# A Two-Helix Minibinder against Streptomyces Oligoendopeptidase F

An arginine projected from one helix of the target, oligoendopeptidase F from Streptomyces, offering both a charged tip for salt bridges and a long stem for packing. Around it lay a mostly helical site of aliphatic and polar side chains, faced by a 65-residue minibinder.

The target sequence, possibly a single domain of the enzyme: MTDHYDPVLAHIQPAPRELYWDQPYEAALADLRSAVAQVSAALRDTDGTRAERLTRYQQDLNRAQLQLHPDDADAQERAHALSRTVRRPLVDGAA

The starting binder: SLSREELKKVISIHENDIEGLEDLLAGIQNHPERDSPKYQEYIKQTKEFIEDLKQDKRDFEAMLQ

Every structure here was modeled, and every verdict on binding was a prediction drawn from the modeled interface rather than a measurement. Each candidate was made from the best design so far and compared with it.

## 1. E6S/F49M

The binder's Glu6 only grazed the target's Asp47, Gly48 and Ala51, while its Phe49 rested against Leu29, Val36, Gln65 and that arginine, Arg33. The predicted effect of swapping both was negative. No reliable pose emerged, and the cost could not be divided between the swaps.

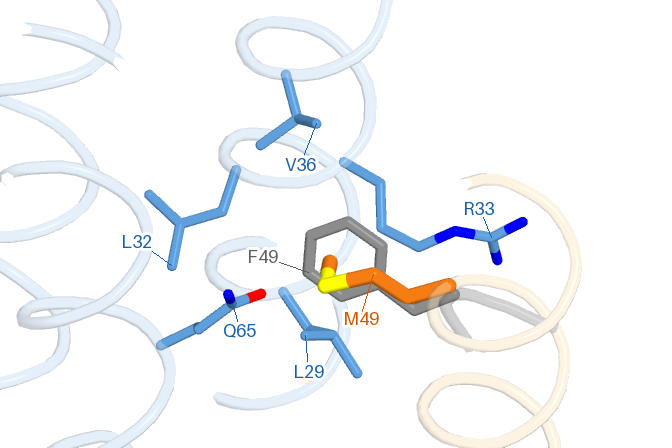
F49M overlaid on the earlier pose, with the old side chain gray, the new one orange, and target Leu29, Leu32, Arg33, Val36 and Gln65 blue. Throughout, dashed lines are the polar contacts of just the one model drawn; some don't hold up in repeat predictions, and the text doesn't count them.

## 2. Y39I

Tyr39, on the binder's second helix, made only glancing contact with the target's His69. Isoleucine there was predicted to be harmful. The candidate could not be placed with confidence, and so faint an original contact did not explain the loss.

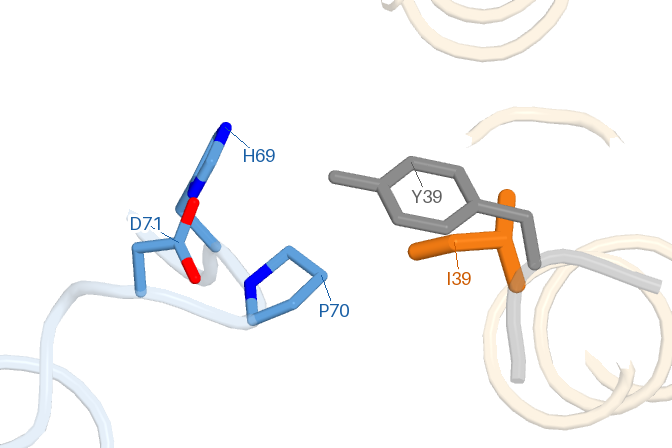
Y39I overlaid on the earlier pose, beside target His69, Pro70 and Asp71.

## 3. F49L

Leucine replaced the binder's Phe49 ring, which lay against the target's Leu29, Arg33, Val36 and Gln65. The predicted effect was negative, and the binder's position became uncertain. Since leucine is also hydrophobic, the ring's breadth and flatness probably mattered.

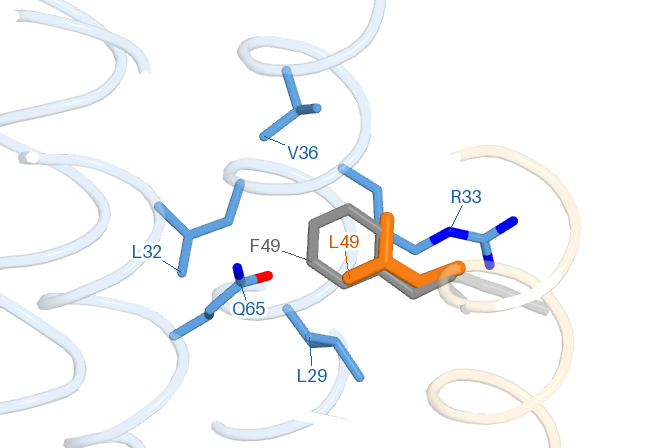
F49L overlaid on the earlier pose, among target Leu29, Leu32, Arg33, Val36 and Gln65.

## 4. F49D

This candidate exchanged the same ring, a neighbor of the target's Arg33, for aspartate. The swap was predicted to be harmful and gave no dependable pose. An acid can pair with arginine, but it was probably a poor cover for the target's Leu29 and Val36.

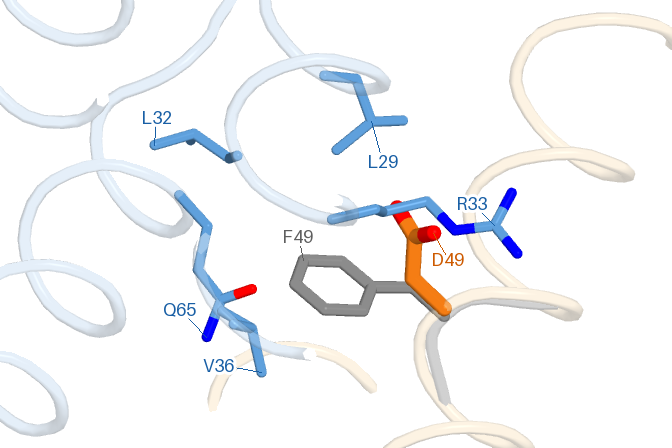
F49D overlaid on the earlier pose, with target Leu29, Leu32, Arg33, Val36 and Gln65.

## 5. K9L

Lys9, on the binder's first helix, leaned on the target's Thr55. Leucine had a negative predicted effect, with no trustworthy pose to inspect. A flexible, charged side chain may have suited this polar spot better. The starting binder remained the best design so far.

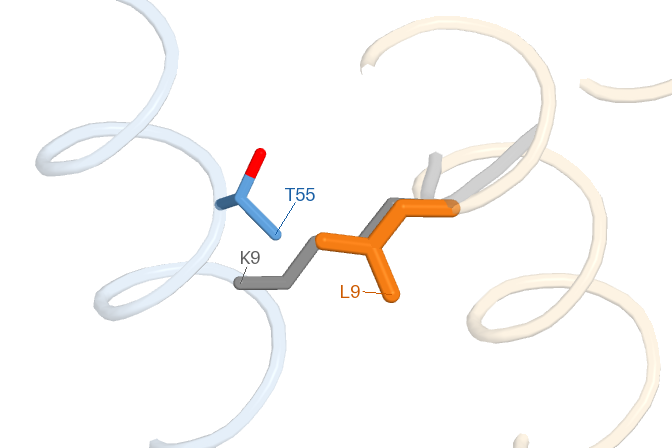
K9L overlaid on the earlier pose, next to target Thr55.

## 6. D17F/Q45A

The binder's Asp17 touched and hydrogen-bonded to the target's Asn62, and its Gln45 lay against Leu29. Together, the swaps were predicted to be very helpful, and both were carried forward.

Phe17 gave up the hydrogen bond but spread across the target's Val36, Leu61, Asn62 and Gln65, while Ala45 only brushed Glu26 and Leu29. The ring plausibly filled a partly hydrophobic groove between the target's helices, although neither swap was tested alone.

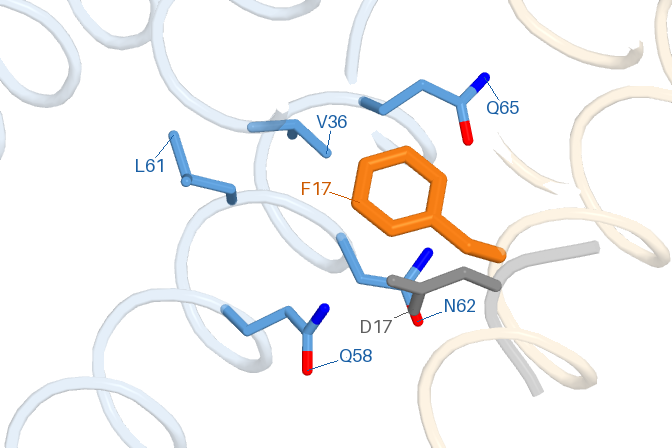
D17F with target Val36, Gln58, Leu61, Asn62 and Gln65.

## 7. F60N

Near the end of the binder's second helix, Phe60 covered the target's Ser40, Leu43 and Arg44. The predicted effect of asparagine was strongly negative, and no convincing complex formed. A small amide probably could not replace a ring lying over a leucine and an arginine stem.

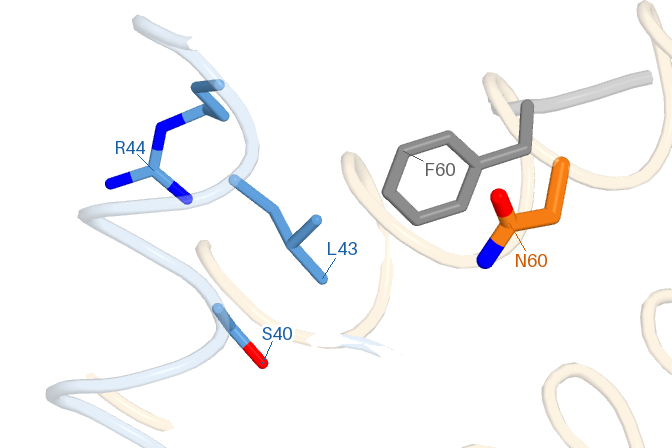
F60N with target Ser40, Leu43 and Arg44.

## 8. K9N/F49Q

In the best design so far, Lys9 met the target's Thr55, and Phe49 sat against Leu29, Leu32, Arg33 and Val36. Turning both into amides was predicted to be very harmful.

The pose shifted. Asn9 scarcely reached the target's Gln59, and Gln49 kept only Arg33. The binder's Ile13 and Asn16 picked up the target's Asn62, and Phe17 reached Leu32, but the binder's Ser1, Val10 and Leu21 lost Thr46, Leu43 and Gln65, respectively. Removing the ring may have let the binder slide, though Asn9 could have contributed.

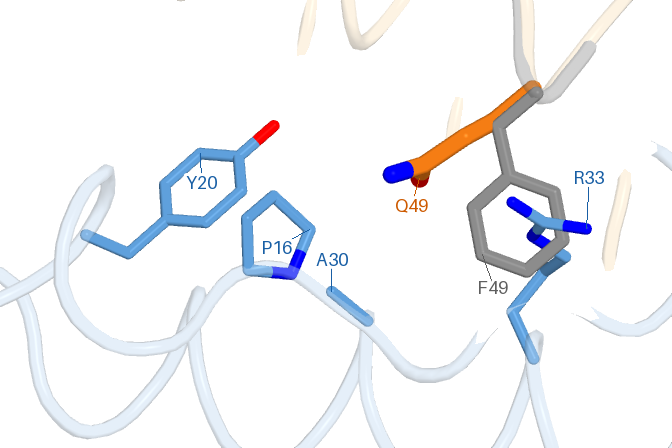
F49Q, with the old binder overlaid on the new pose, and target Pro16, Tyr20, Ala30 and Arg33.

## 9. K9Y/F17L

Tyrosine replaced the binder's Lys9 beside the target's Thr55, and leucine replaced Phe17 over Val36, Leu61, Asn62 and Gln65. The pair had a strongly negative predicted effect and left the pose unresolved. Leucine may have underfilled the groove, but its share of the loss could not be separated from tyrosine's.

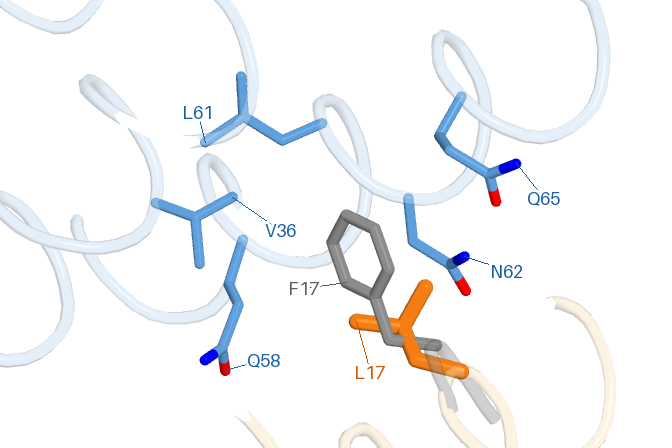
F17L overlaid on the earlier pose, among target Val36, Gln58, Leu61, Asn62 and Gln65.

## 10. V10K

The binder's Val10 nestled against the target's Leu43. Lysine was predicted to be very harmful there, and the binder found no reliable placement. A long, charged side chain was probably hard to accommodate where a compact one had fitted.

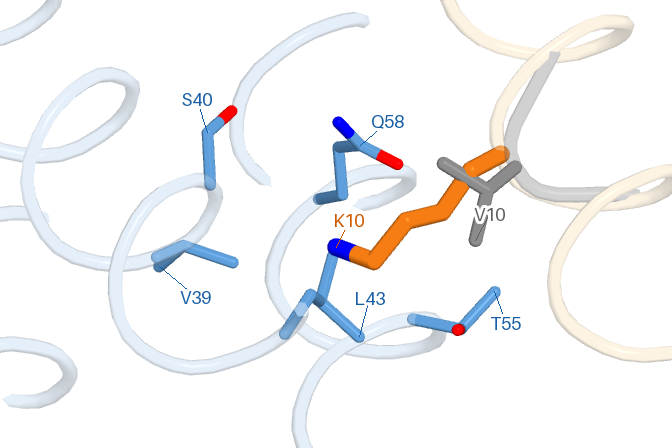
V10K overlaid on the earlier pose, near target Val39, Ser40, Leu43, Thr55 and Gln58.

## 11. M63Q

Met63, near the binder's C-terminus, had no consistent contact with the target. For glutamine, the predicted effect was strongly negative, with the pose in doubt. The interface contacts offered no explanation.

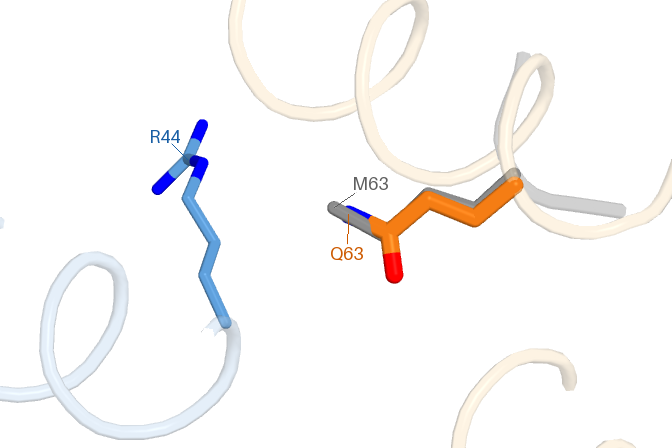
M63Q overlaid on the earlier pose, with target Arg44.

## 12. L2F

Leu2, in the binder's opening loop, rested on the target's Leu43. Enlarging it to phenylalanine was predicted to be very harmful. No dependable structure resulted, so a poorer fit of the ring beside Leu43 remained a conjecture.

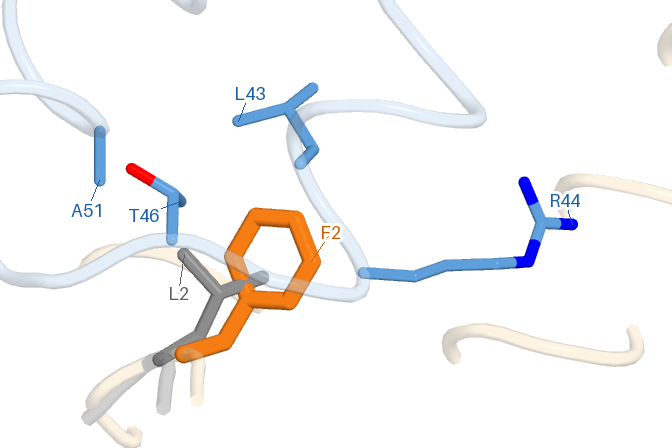
L2F overlaid on the earlier pose, beside target Leu43, Arg44, Thr46 and Ala51.

## 13. L24K

The binder's Leu24 only skimmed the target's Tyr25 and Gln65. Lysine had a strongly positive predicted effect and joined the best design so far.

Lys24 hydrogen-bonded to the backbone of the target's Gln65 and Leu68, and to the Gln65 side chain. Carbonyl oxygens are often left exposed where a helix turns into a loop, and the lysine's amino group probably satisfied them. Elsewhere, the binder's Glu6 and Ile13 settled on the target's Ala51 and Thr55, and its Tyr42 bonded to Tyr25. The binder's Ser1 lost its backbone bond to Thr46, and Lys9 left Thr55.

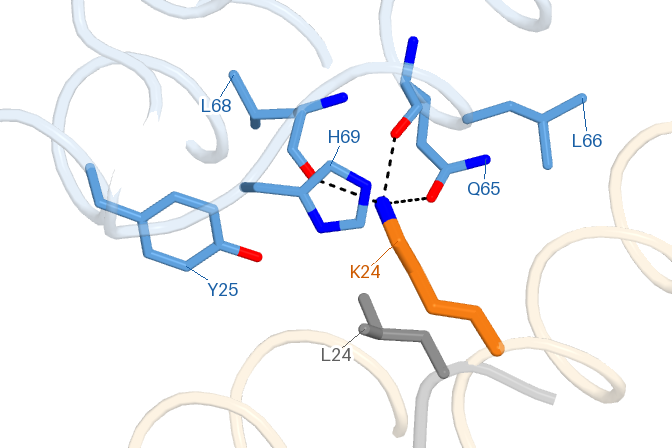
L24K with target Tyr25, Gln65, Leu66, Leu68 and His69.

## 14. L21I

The binder's Leu21, lying against the target's Gln65, became its isomer isoleucine. This swap was predicted to be harmful.

Ile21 still touched Gln65, as the binder's Phe49 now did, and its Tyr42 moved a hydrogen bond from the target's Tyr25 to the Leu68 backbone. These contacts did not clearly account for the loss; branching nearer the backbone may have fitted less well.

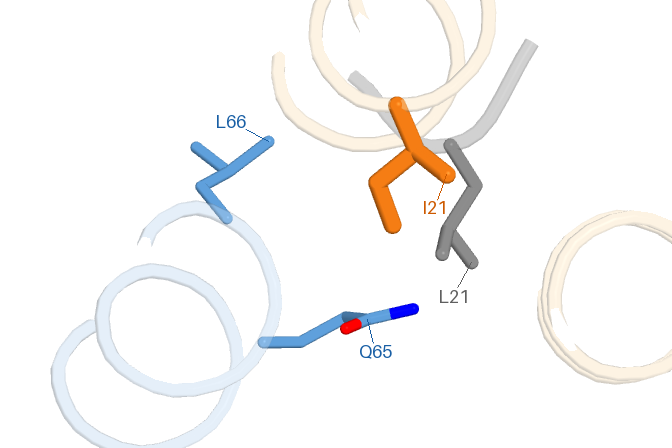
L21I with target Gln65 and Leu66.

## 15. I28F

Ile28, late in the binder's first helix, made no lasting contact with the target. Phenylalanine was predicted to be helpful, and it was kept.

The ring reached the target's Tyr25 and Pro70, while the binder's Tyr42 lost its hydrogen bond to Tyr25. Aromatic rings pack well against both tyrosine and proline, and the added surface probably outweighed that bond.

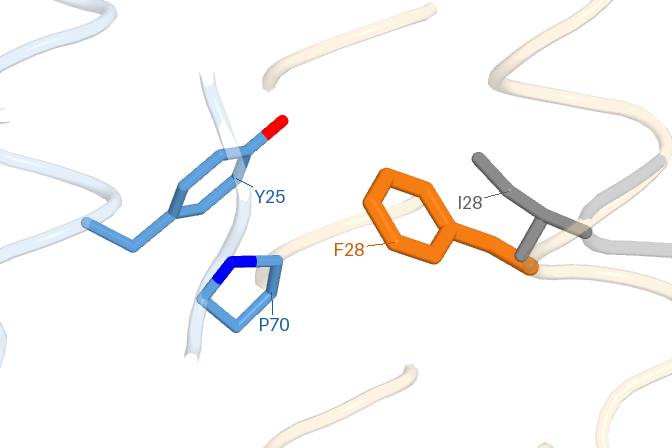
I28F with target Tyr25 and Pro70.

## 16. D52A/D59G

The binder's Asp52 and Asp59 formed salt bridges with the target's Arg33 and Arg44, respectively. Removing both acids was predicted to be harmless but brought no gain, so the aspartates stayed.

Ala52 and Gly59 hardly reached the arginines. Exposed salt bridges often contribute little because water competes for the charges, and the binder's Glu48 and Asp56 may have been sufficient partners.

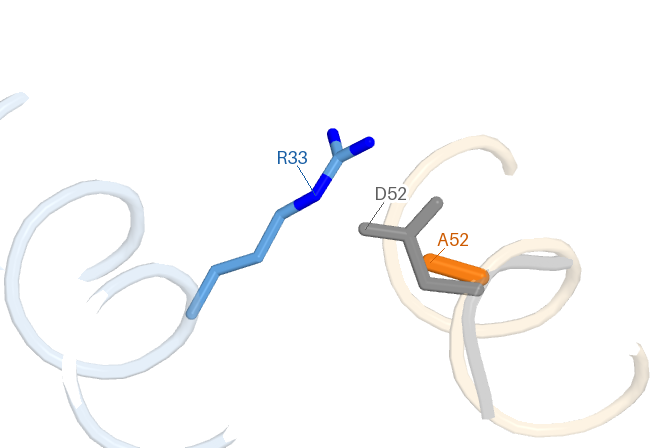
D52A with target Arg33.

## 17. L2F/F49Y

The binder's Leu2 now lay against the target's Leu43 and Thr46, and its Phe49 against Leu29, Leu32, Arg33 and Val36. The predicted effect of enlarging both was negative.

Phe2 touched Leu43 and Ala51. Tyr49 kept Leu29 and Arg33 but traded Leu32 and Val36 for Gln65. The binder's Phe17 lost Val36, its Lys24 lost the bond to the Gln65 side chain, and its Glu6 and Lys9 replaced Ile13 at the target's Thr55. The hydroxyl may have disturbed the hydrophobic center, but L2F alone had been unfavorable earlier, so the cause stayed ambiguous.

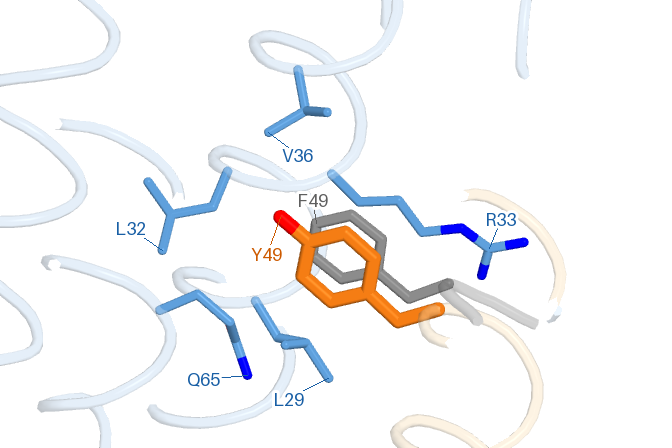
F49Y with target Leu29, Leu32, Arg33, Val36 and Gln65.

## 18. V10T/F60Y

The binder's Val10 and Phe60 both contacted the target's Leu43, with Phe60 also covering Ser40 and Arg44. Introducing a hydroxyl at each had a roughly neutral predicted effect, and the swaps were not adopted.

Thr10 kept Leu43 and hydrogen-bonded to the target's Gln58. Tyr60 kept Leu43 and Arg44 and bonded to the side chain and backbone of Ser40. Similar shapes probably preserved the packing, while the new bonds may only have repaid the cost of shedding water.

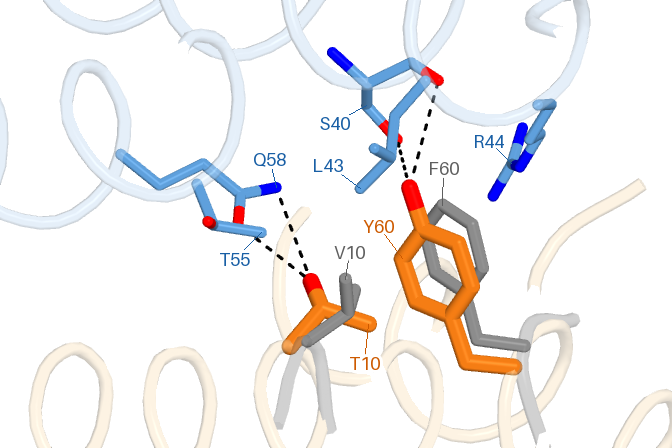
V10T/F60Y with target Ser40, Leu43, Arg44, Thr55 and Gln58.

## What the target wanted from a binder

The best design overall was candidate 15, carrying D17F/L24K/I28F/Q45A. Its interface was modeled with confidence, and its predicted binding was far better than that of the starting binder.

Its sequence: SLSREELKKVISIHENFIEGLEDKLAGFQNHPERDSPKYQEYIKATKEFIEDLKQDKRDFEAMLQ

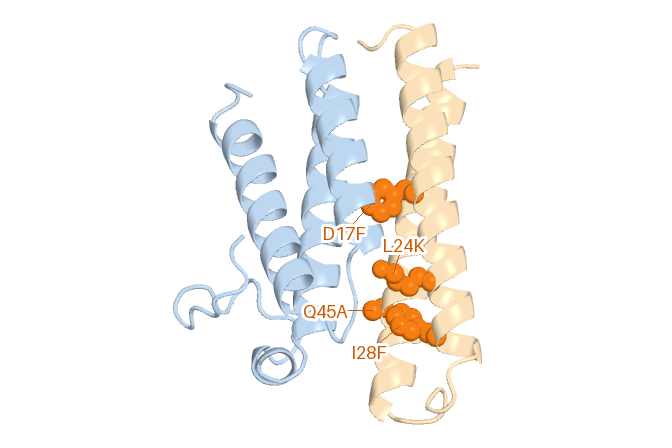
The whole final complex, with the target pale blue, the binder pale orange, and side chains that differ from the start as orange spheres.

The predictions favored an aromatic center, with the binder's Phe17 and Phe49 meeting over the target's Val36 and its neighbors. The evidence was most direct at position 49, since position 17 changed only in paired swaps. At one end of the site, they favored a lysine at binder position 24, donating hydrogen bonds to the target's Gln65 and Leu68, along with leucine at 21 and a phenylalanine at 28 reaching Tyr25 and Pro70. At the other end, around the target's Leu43, they favored leucine at binder position 2, a compact branched residue at 10 and an aromatic ring at 60.

Changes to avoid, by these predictions, included smaller or charged replacements for the binder's Phe49, a small amide at 60, lysine at 10, phenylalanine at 2 and isoleucine at 21. The binder's Asp52 and Asp59 appeared dispensable despite their salt bridges, whereas swaps at Lys9, Tyr39 and Met63 carried a predicted cost despite sparse or absent contacts with the target.